The target is U6 snRNA-associated Sm-like protein LSm1 from Tremellomycetes.

Target sequence: MDALIPFTTSGSLVDLVDKKVLVVLRDGRKLIGVLRSYDQFANFLLESTVERLYNGFEFADIDIGVLLIRGENVVALGEIDLIAEDEIPLRQIPLDEMRAKLAEVEVSYNVKD

Starting minibinder sequence: PKIYFNEEELKQSIKEYIEEDGLSEEEAYDYLYELLLDFLIMEGLLDEEEAEELFKKVIEKIKQ

The predicted pose of the binder on its target:
């Protein structure tokens, strides 16, 4: 699989429009949403967006909705295969439980970003 | 699945990890690996070997 494609201001992202995508931000946040549009600066408009939090094999989603993402914050972008997603061994937990677990880790690392 | 990388933002992020967050170069690249590829393995898009090979290619590109 020839999976590595650099993106810039080109139209290389047109194949992802109206697809469910995973976006990795430079601060470590992971966003999942439907890509509706992008511009020449790689700013993205996502719909039905959640931020997905991970702890081991557990995850929880924070509902966001419509989100405009500035390209300068995006590190990577990939299409999510919805059928394969159902086969993934991750377990969803309540958001409150996830936040408690992550707050414990965050205090230990003293993350300032 | 195709994975798109923002080469210029990756370079800038590594620079900021080193200059602003005080990481060594090795620590900065290890953090980037965790940020980018660890969850791809967990989401089933890549296995560990594929992720490591992809990461090597990413590193080679941004060091240019």
């Amino acid at each position: 699989m020839d999976a590595l494609i650099p993106f810039t201001t080109s139209g290389s992202l047109v194949d992802l429009v109206d697809k469910k995508v995973l976006v990795v931000l430079r601060d470590g946040r992971k966003l999942i949403g439907v890509l509706r549009s992008y511009d020449q600066f790689a700013n993205f408009l996502l719909e039905s967006t959640v931020e997905r939090l991970y702890n081991g094999f557990e995850f929880a989603d924070i509902d966001i909705g419509v989100l405009l993402i500035r390209g300068e914050n995006v590190v990577a972008l990939g299409e999510i295969d919805l059928i394969a997603e159902d086969e993934i061994p991750l377990r969803q937990i309540p958001l409150d439980e996830m936040r408690a677990k992550l707050a414990e880790v965050e205090v230990s690392y003293n993350v300032k970003d | 699945p195709k994975i798109y990388f923002n080469e210029e933002e990756l370079k800038q992020s590594i620079k900021e990890y080193i200059e602003e967050d005080g990481l060594s170069e090795e620590e900065a690249y290890d953090y980037l690996y965790e940020l980018l590829l660890d969850f791809l393995i967990m989401e089933g898009l890549l296995d560990e070997e594929e992720a490591e090979e992809l990461f090597k290619k990413v590193i080679e590109k941004i060091k240019q």

All structures and binding outcomes here are computed predictions, and none has been measured in an experiment.

## Candidate 1: L10

What does L10→V, a shorter side chain in the binder's first helix, do?

Result: The modelled interaction stays about the same. Leucine rests against target V75, while valine only grazes it. Binder L36 picks up contact with V75, which may compensate. The starting design remains the incumbent, the best design so far.

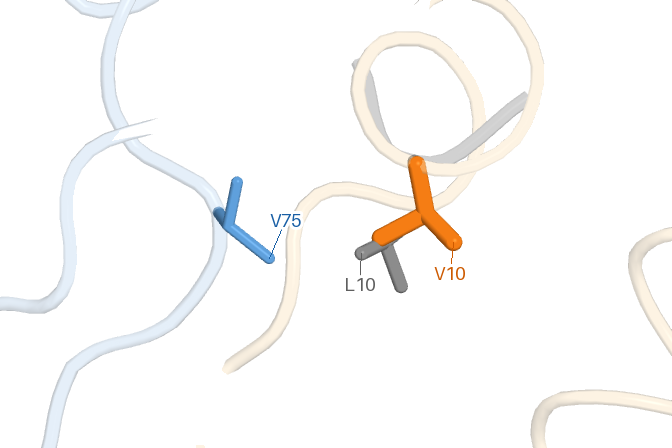
L10→V beside target V75, with the old side chain in gray, the new one in orange and the target in blue. Here and below, any dashes link polar atoms that lie close in one sampled model; the text follows the consensus of the predictions, so the two can differ.

## Candidate 2: K2, L32 and E43

How does the binder fare with K2→G/L32→I/E43→D, spanning its strand and second helix?

Result: The modelled interaction gets weaker, and the mutations are dropped. In the incumbent, K2 touches target I5, L32 has no stable partner, and E43 forms a salt bridge with target R52 and a hydrogen bond with target Y54. The candidate cannot be placed reliably on the target. Aspartate may be too short for those bonds, or glycine may loosen the strand.

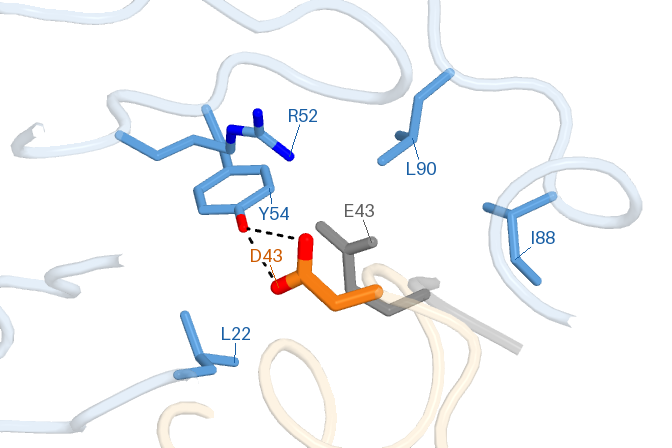
E43→D with target L22, R52, Y54, I88 and L90.

## Candidate 3: L32

What happens with L32→I alone?

Result: There is little change in the modelled interaction, so the incumbent stays. Neither side chain keeps contact with the target, although binder L54 now meets target A3. This suggests that the previous loss involves the mutation at binder position 2, position 43 or both.

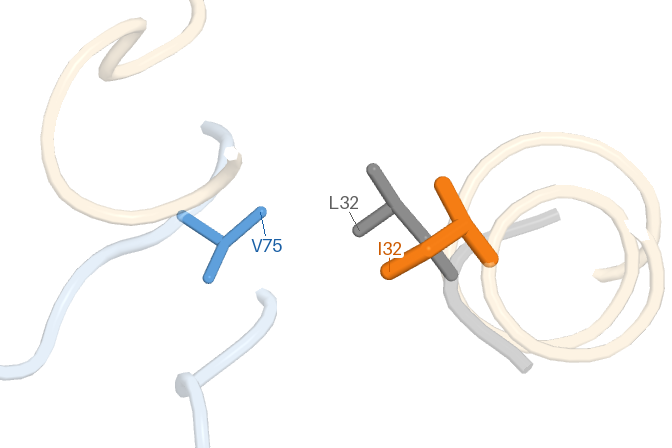
L32→I shown with target V75.

## Candidate 4: I3, E7 and L10

Does I3→V/E7→I/L10→M, in the binder's strand and first helix, make a difference?

Result: The modelled interaction holds level, and the incumbent is retained. The new I7 reaches target F7, and M10 preserves the contact with target V75. However, V3 lacks the backbone hydrogen bonds that I3 makes with target A3 and I5, and its strand neighbours lose packing against target L4 and I5. Gains and losses may cancel.

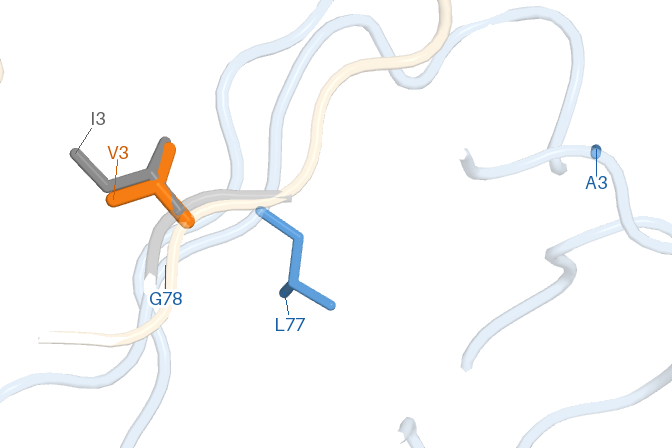
I3→V with target A3, L77 and G78.

## Candidate 5: D21

What comes of lengthening an acidic side chain in the binder's first helix with D21→E?

Result: The modelled interaction is essentially unchanged. Both residues carry the same charge and neither engages the target consistently, which fits the outcome. The incumbent keeps D21.

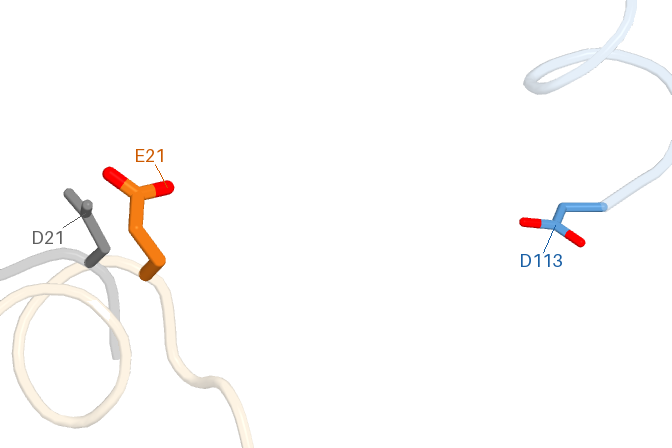
D21→E shown with target D113.

## Candidate 6: S13

How does S13→L, also in the binder's first helix, affect things?

Result: The modelled interaction gets stronger, and this candidate becomes the incumbent. Serine only brushes target R26 and V75, whereas leucine settles against R26. Arginine has a hydrocarbon stem beneath its charged tip, so leucine plausibly adds nonpolar packing to a residue that binder E9 and E16 already hold by charge.

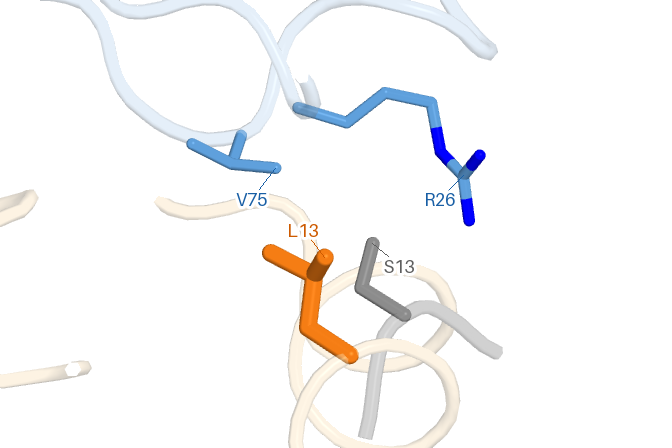
S13→L beside target R26 and V75.

## Candidate 7: M42

What does M42→L do in the binder's second helix?

Result: The modelled interaction is about as strong as before, so M42 stays. In the incumbent, methionine lies against target Y54, while leucine meets target F57 and L90 instead. This looks like an even trade of hydrophobic contacts, despite an added contact between binder L36 and target V24.

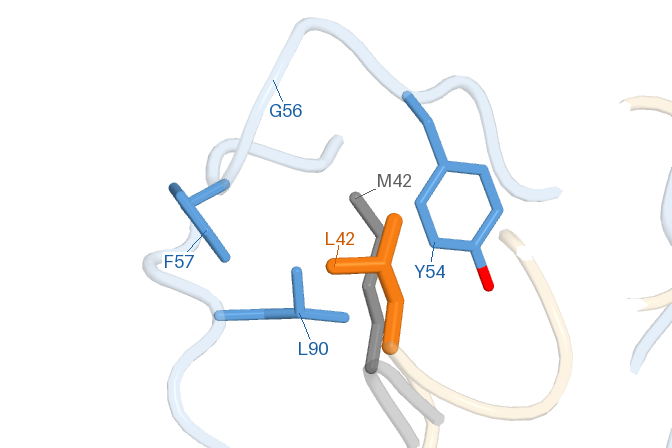
M42→L with target Y54, G56, F57 and L90.

## Candidate 8: E9

What if E9→Y puts an aromatic ring in the binder's first helix?

Result: The modelled interaction weakens, and the incumbent keeps E9. Its glutamate forms a salt bridge with target R26 and lies against target E72. With tyrosine there is no dependable bound arrangement to inspect. Losing the charge pair is a likely cause, though the ring's bulk could also matter.

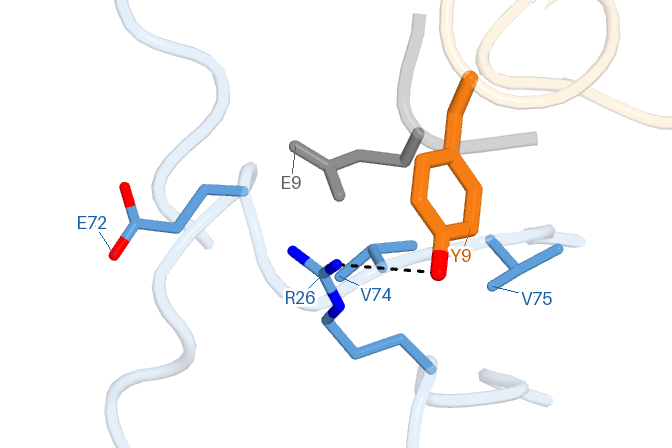
E9→Y with target R26, E72, V74 and V75.

## Candidate 9: L36

How does the binder respond to L36→V in its second helix?

Result: A stronger modelled interaction makes this the new incumbent. Leucine presses against target V75, while valine makes only light contact with target V24, V75 and A76. Elsewhere, binder L45 gains contact with target G78, and binder L35 eases away from target V24 and G28. The smaller side chain may let the helix and following loop sit more favorably.

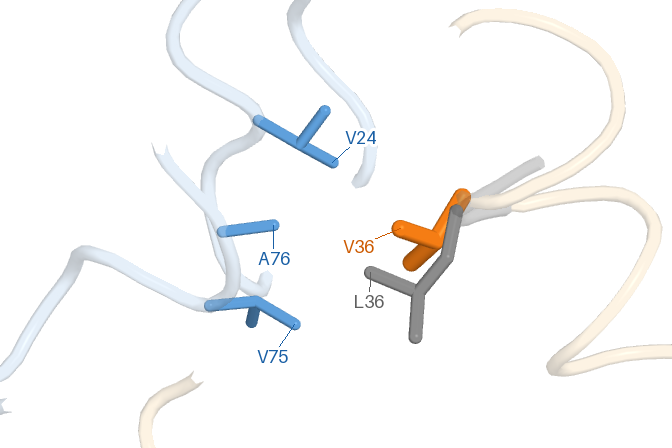
L36→V with target V24, V75 and A76.

## Candidate 10: M42, L45 and D47

What follows from M42→L/L45→I/D47→T, in the binder's second helix and the loop after it?

Result: The modelled interaction strengthens, and all three mutations carry forward. Binder L42 retains methionine's contacts with target Y54 and L90 and adds F57. Binder I45 retains target G78, E79 and I80 and adds L22. Position 47 has no lasting contact either way. Broader hydrophobic coverage is a reasonable explanation, but no single mutation can take the credit, and M42→L alone is neutral in candidate 7.

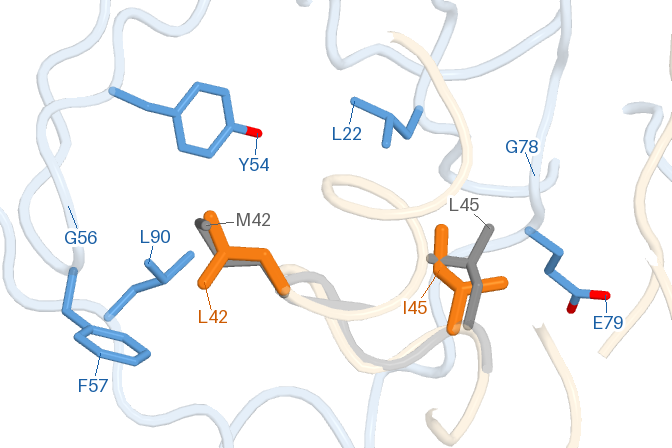
M42→L/L45→I with target L22, Y54, F57, G78, E79 and L90.

## Candidate 11: E9, E43 and K57

What is the effect of E9→D/E43→K/K57→Y, one mutation in each binder helix?

Result: The modelled interaction gets much weaker, and the incumbent stands. Binder E9 and E43 pair with target R26 and R52 respectively, while binder K57 only skims target L4. The candidate's placement is too uncertain to read contacts from. Lysine at position 43 could repel R52, and a shorter acid at position 9 could struggle to reach R26, but these effects are not separated.

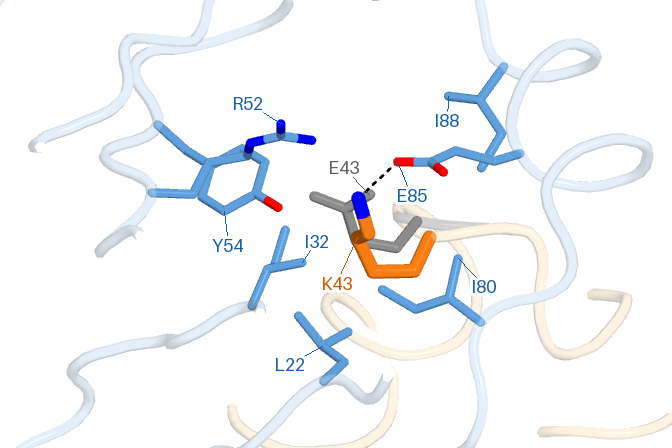
E43→K with target residues including R52, Y54 and E85.

## Candidate 12: Y4

What happens when Y4→N puts a small polar residue in the binder's strand?

Result: The modelled interaction hardly moves, and Y4 stays. Tyrosine contacts target T8, T9, L13 and L77, while asparagine contacts target F7 and L13. Both make the backbone hydrogen bond to L77. Binder I3 also gains hydrogen bonding to target S10, though binder F5 and V58 lose target F7. Backbone pairing may be what makes the smaller side chain tolerable.

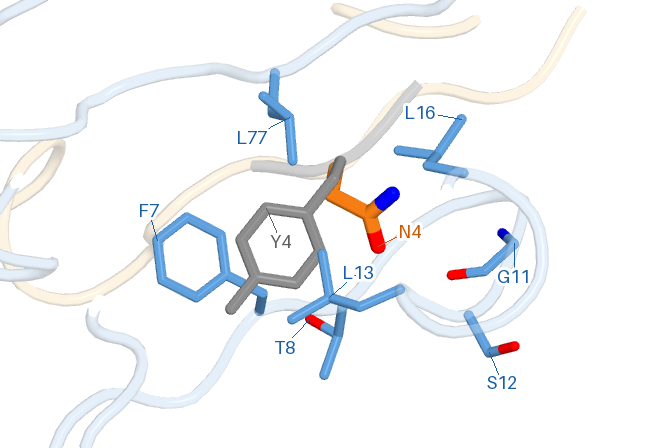
Y4→N with target residues including F7, T8, L13 and L77.

## Candidate 13: Y4, L13 and E43

How does Y4→L/L13→G/E43→I, across the binder's strand and first two helices, turn out?

Result: The modelled interaction is far weaker, so none is kept. In the incumbent, Y4 lies against target T8, T9, L13 and L77, binder L13 covers target R26 and V75, and E43 bonds to target R52 and Y54. No trustworthy complex emerges for the candidate. Glycine removes a packing side chain and may destabilize the helix, while isoleucine cannot form a salt bridge. Any of the three mutations could contribute.

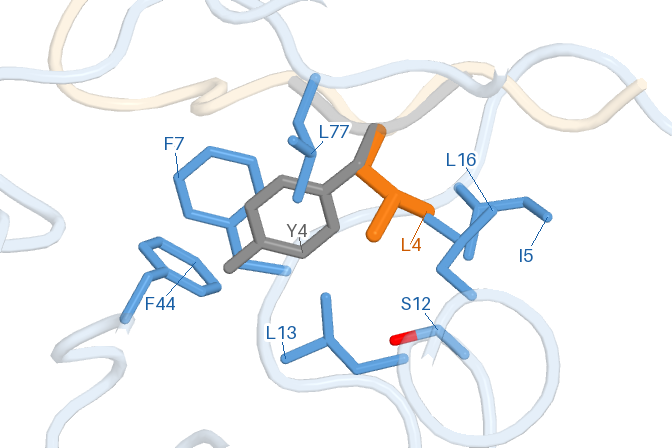
Y4→L with target residues including F7, L13, F44 and L77.

## Candidate 14: L35

Does moving a side-chain branch with L35→I matter in the binder's second helix?

Result: No appreciable shift appears in the modelled interaction, and the incumbent remains. Leucine only just reaches target V24, G28 and K30, and isoleucine is similarly loose against V24 and K30. There seems to be little packing here for the swap to disturb.

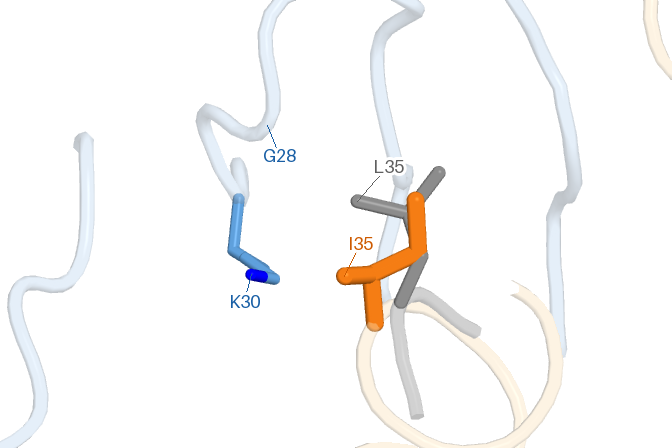
L35→I near target G28 and K30.

## Candidate 15: I3, Y4 and L40

What does I3→V/Y4→W/L40→F do in the binder's strand and second helix?

Result: The modelled interaction grows stronger, and this candidate takes over as incumbent. Binder W4 keeps the backbone bond to target L77, newly reaches target A42 and F44, and hydrogen bonds to the backbone of target T9. Where L40 only grazes target L22 and G78, F40 sits against both, plus A76 and L77. Binder V3 makes firmer contact with G78.

The larger rings probably fill available nonpolar space, although their contributions are not isolated from each other or from V3.

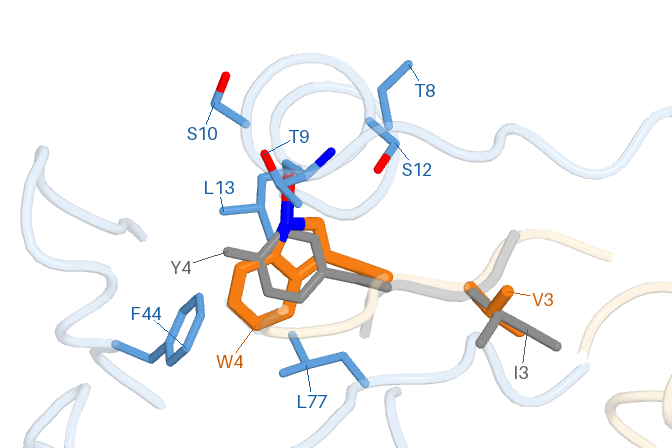
I3→V/Y4→W with target residues including T9, L13, F44 and L77.

## Candidate 16: L35, F39 and I45

Where does L35→T/F39→L/I45→M, in the binder's second helix and adjoining loop, lead?

Result: The modelled interaction becomes weaker, and the set is discarded. T35 gives up leucine's faint contacts, but L39 keeps target K30 and Y54 and adds L22, and M45 has the same partners as isoleucine. These local contacts do little to explain the loss. Farther away, binder W4 loses its hydrogen bond to target T9 and its packing against T9 and L77, suggesting a shift across the interface.

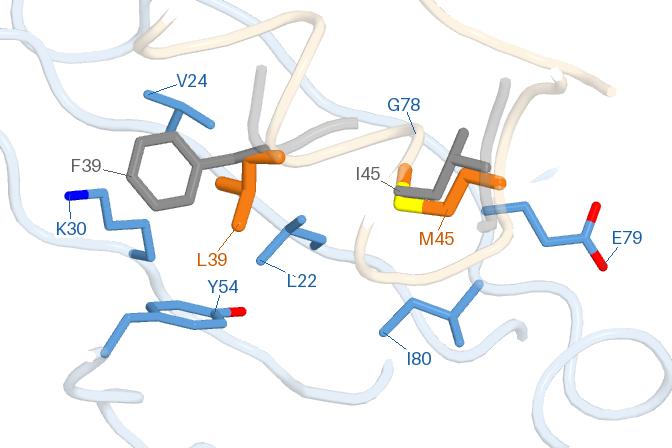
F39→L/I45→M with target residues including L22, K30, Y54 and I80.

## Candidate 17: V3, L42 and K57

What about V3→A/L42→F/K57→M, in the binder's strand and its second and third helices?

Result: This combination weakens the modelled interaction, leaving the incumbent in place. A3 has only glancing contacts where valine rests on target G78. F42 keeps target L90 but loses Y54 and F57, and M57 lacks lysine's slight touch on target F7. Poorer packing at binder position 3 or 42 could account for the decline.

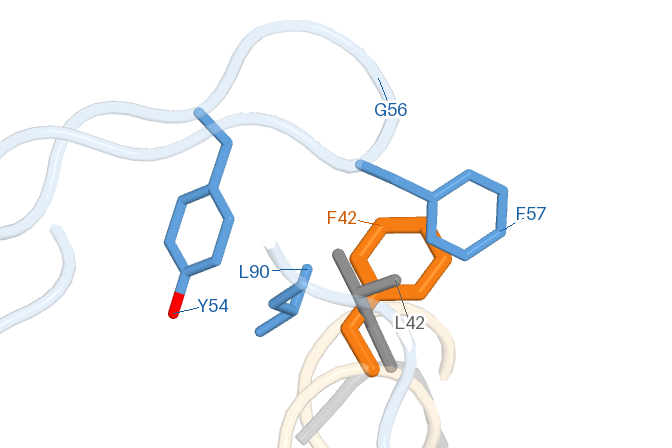
L42→F with target Y54, G56, F57 and L90.

## Candidate 18: I45

How does I45→Y in the binder's loop play out?

Result: The modelled interaction weakens sharply, so I45 stays. Tyrosine retains target E79 and I80 and reaches L82, but gives up L22 and G78. Binder W4 again loses its hold on target T9 and its packing against target L77. The ring may fit poorly in isoleucine's space and displace the binder enough to disturb the strand.

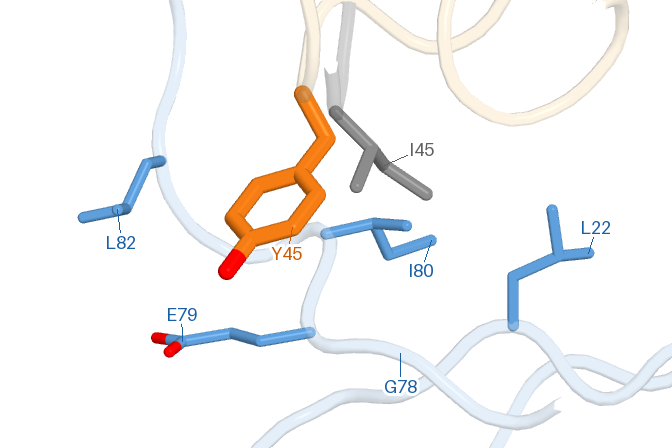
I45→Y with target L22, G78, E79, I80 and L82.

## Candidate 19: L46

What does L46→I, one residue farther along the binder's loop, change?

Result: The modelled interaction remains comparable, and the incumbent keeps L46. Leucine touches target I5, while isoleucine has no persistent partner, so that contact appears to contribute little.

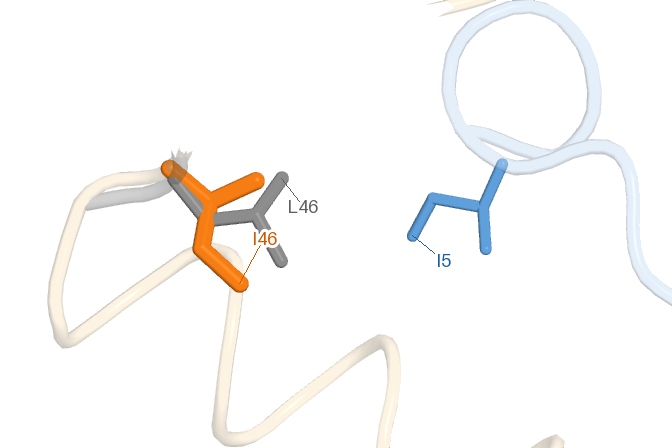
L46→I near target I5.

## What this target wants from a binder

The best design overall is candidate 15, whose modelled interaction is much stronger than the starting design's and whose interface is predicted with confidence. It carries I3→V/Y4→W/S13→L/L36→V/L40→F/M42→L/L45→I/D47→T.

Final sequence: PKVWFNEEELKQLIKEYIEEDGLSEEEAYDYLYELVLDFFILEGILTEEEAEELFKKVIEKIKQ

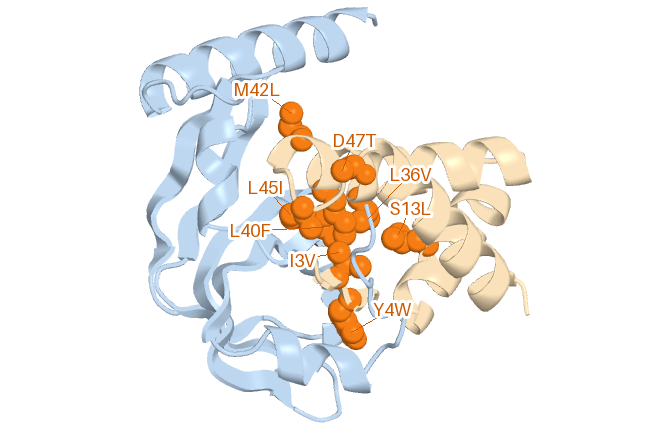
The final complex, with the target in pale blue, the binder in pale orange and side chains that differ from the start as orange spheres.

The predictions favor a binder that pairs its backbone with the target's strand, through binder K2, W4 and N6 against target E79, L77 and V75. Beside this pairing, they favor tryptophan at binder position 4, reaching target L13, A42 and F44, together with valine at position 3 and phenylalanine at position 40, which covers target L22 and A76 to G78. The evidence supports these as a group, and asparagine does about as well as tyrosine at position 4.

Around the target's arginines, the predictions favor acidic partners with nonpolar support. Binder E9 and E16 pair with target R26 while binder L13 lies alongside it, and binder E43 engages target R52 and Y54. Every candidate that replaces E9 or E43 has a weaker modelled interaction, although only E9→Y is tested alone.

Elsewhere, the predictions favor aliphatic side chains of modest size: valine at binder position 36 against target V24, leucine at 42 against target Y54, F57 and L90, and isoleucine at 45 against target L22 and G78 to I80. Conservative swaps at binder positions 10, 21, 32, 35 and 46 make little predicted difference. The changes to avoid are giving up the glutamates at 9 and 43, placing tyrosine at 45 and, less certainly, placing phenylalanine at 42.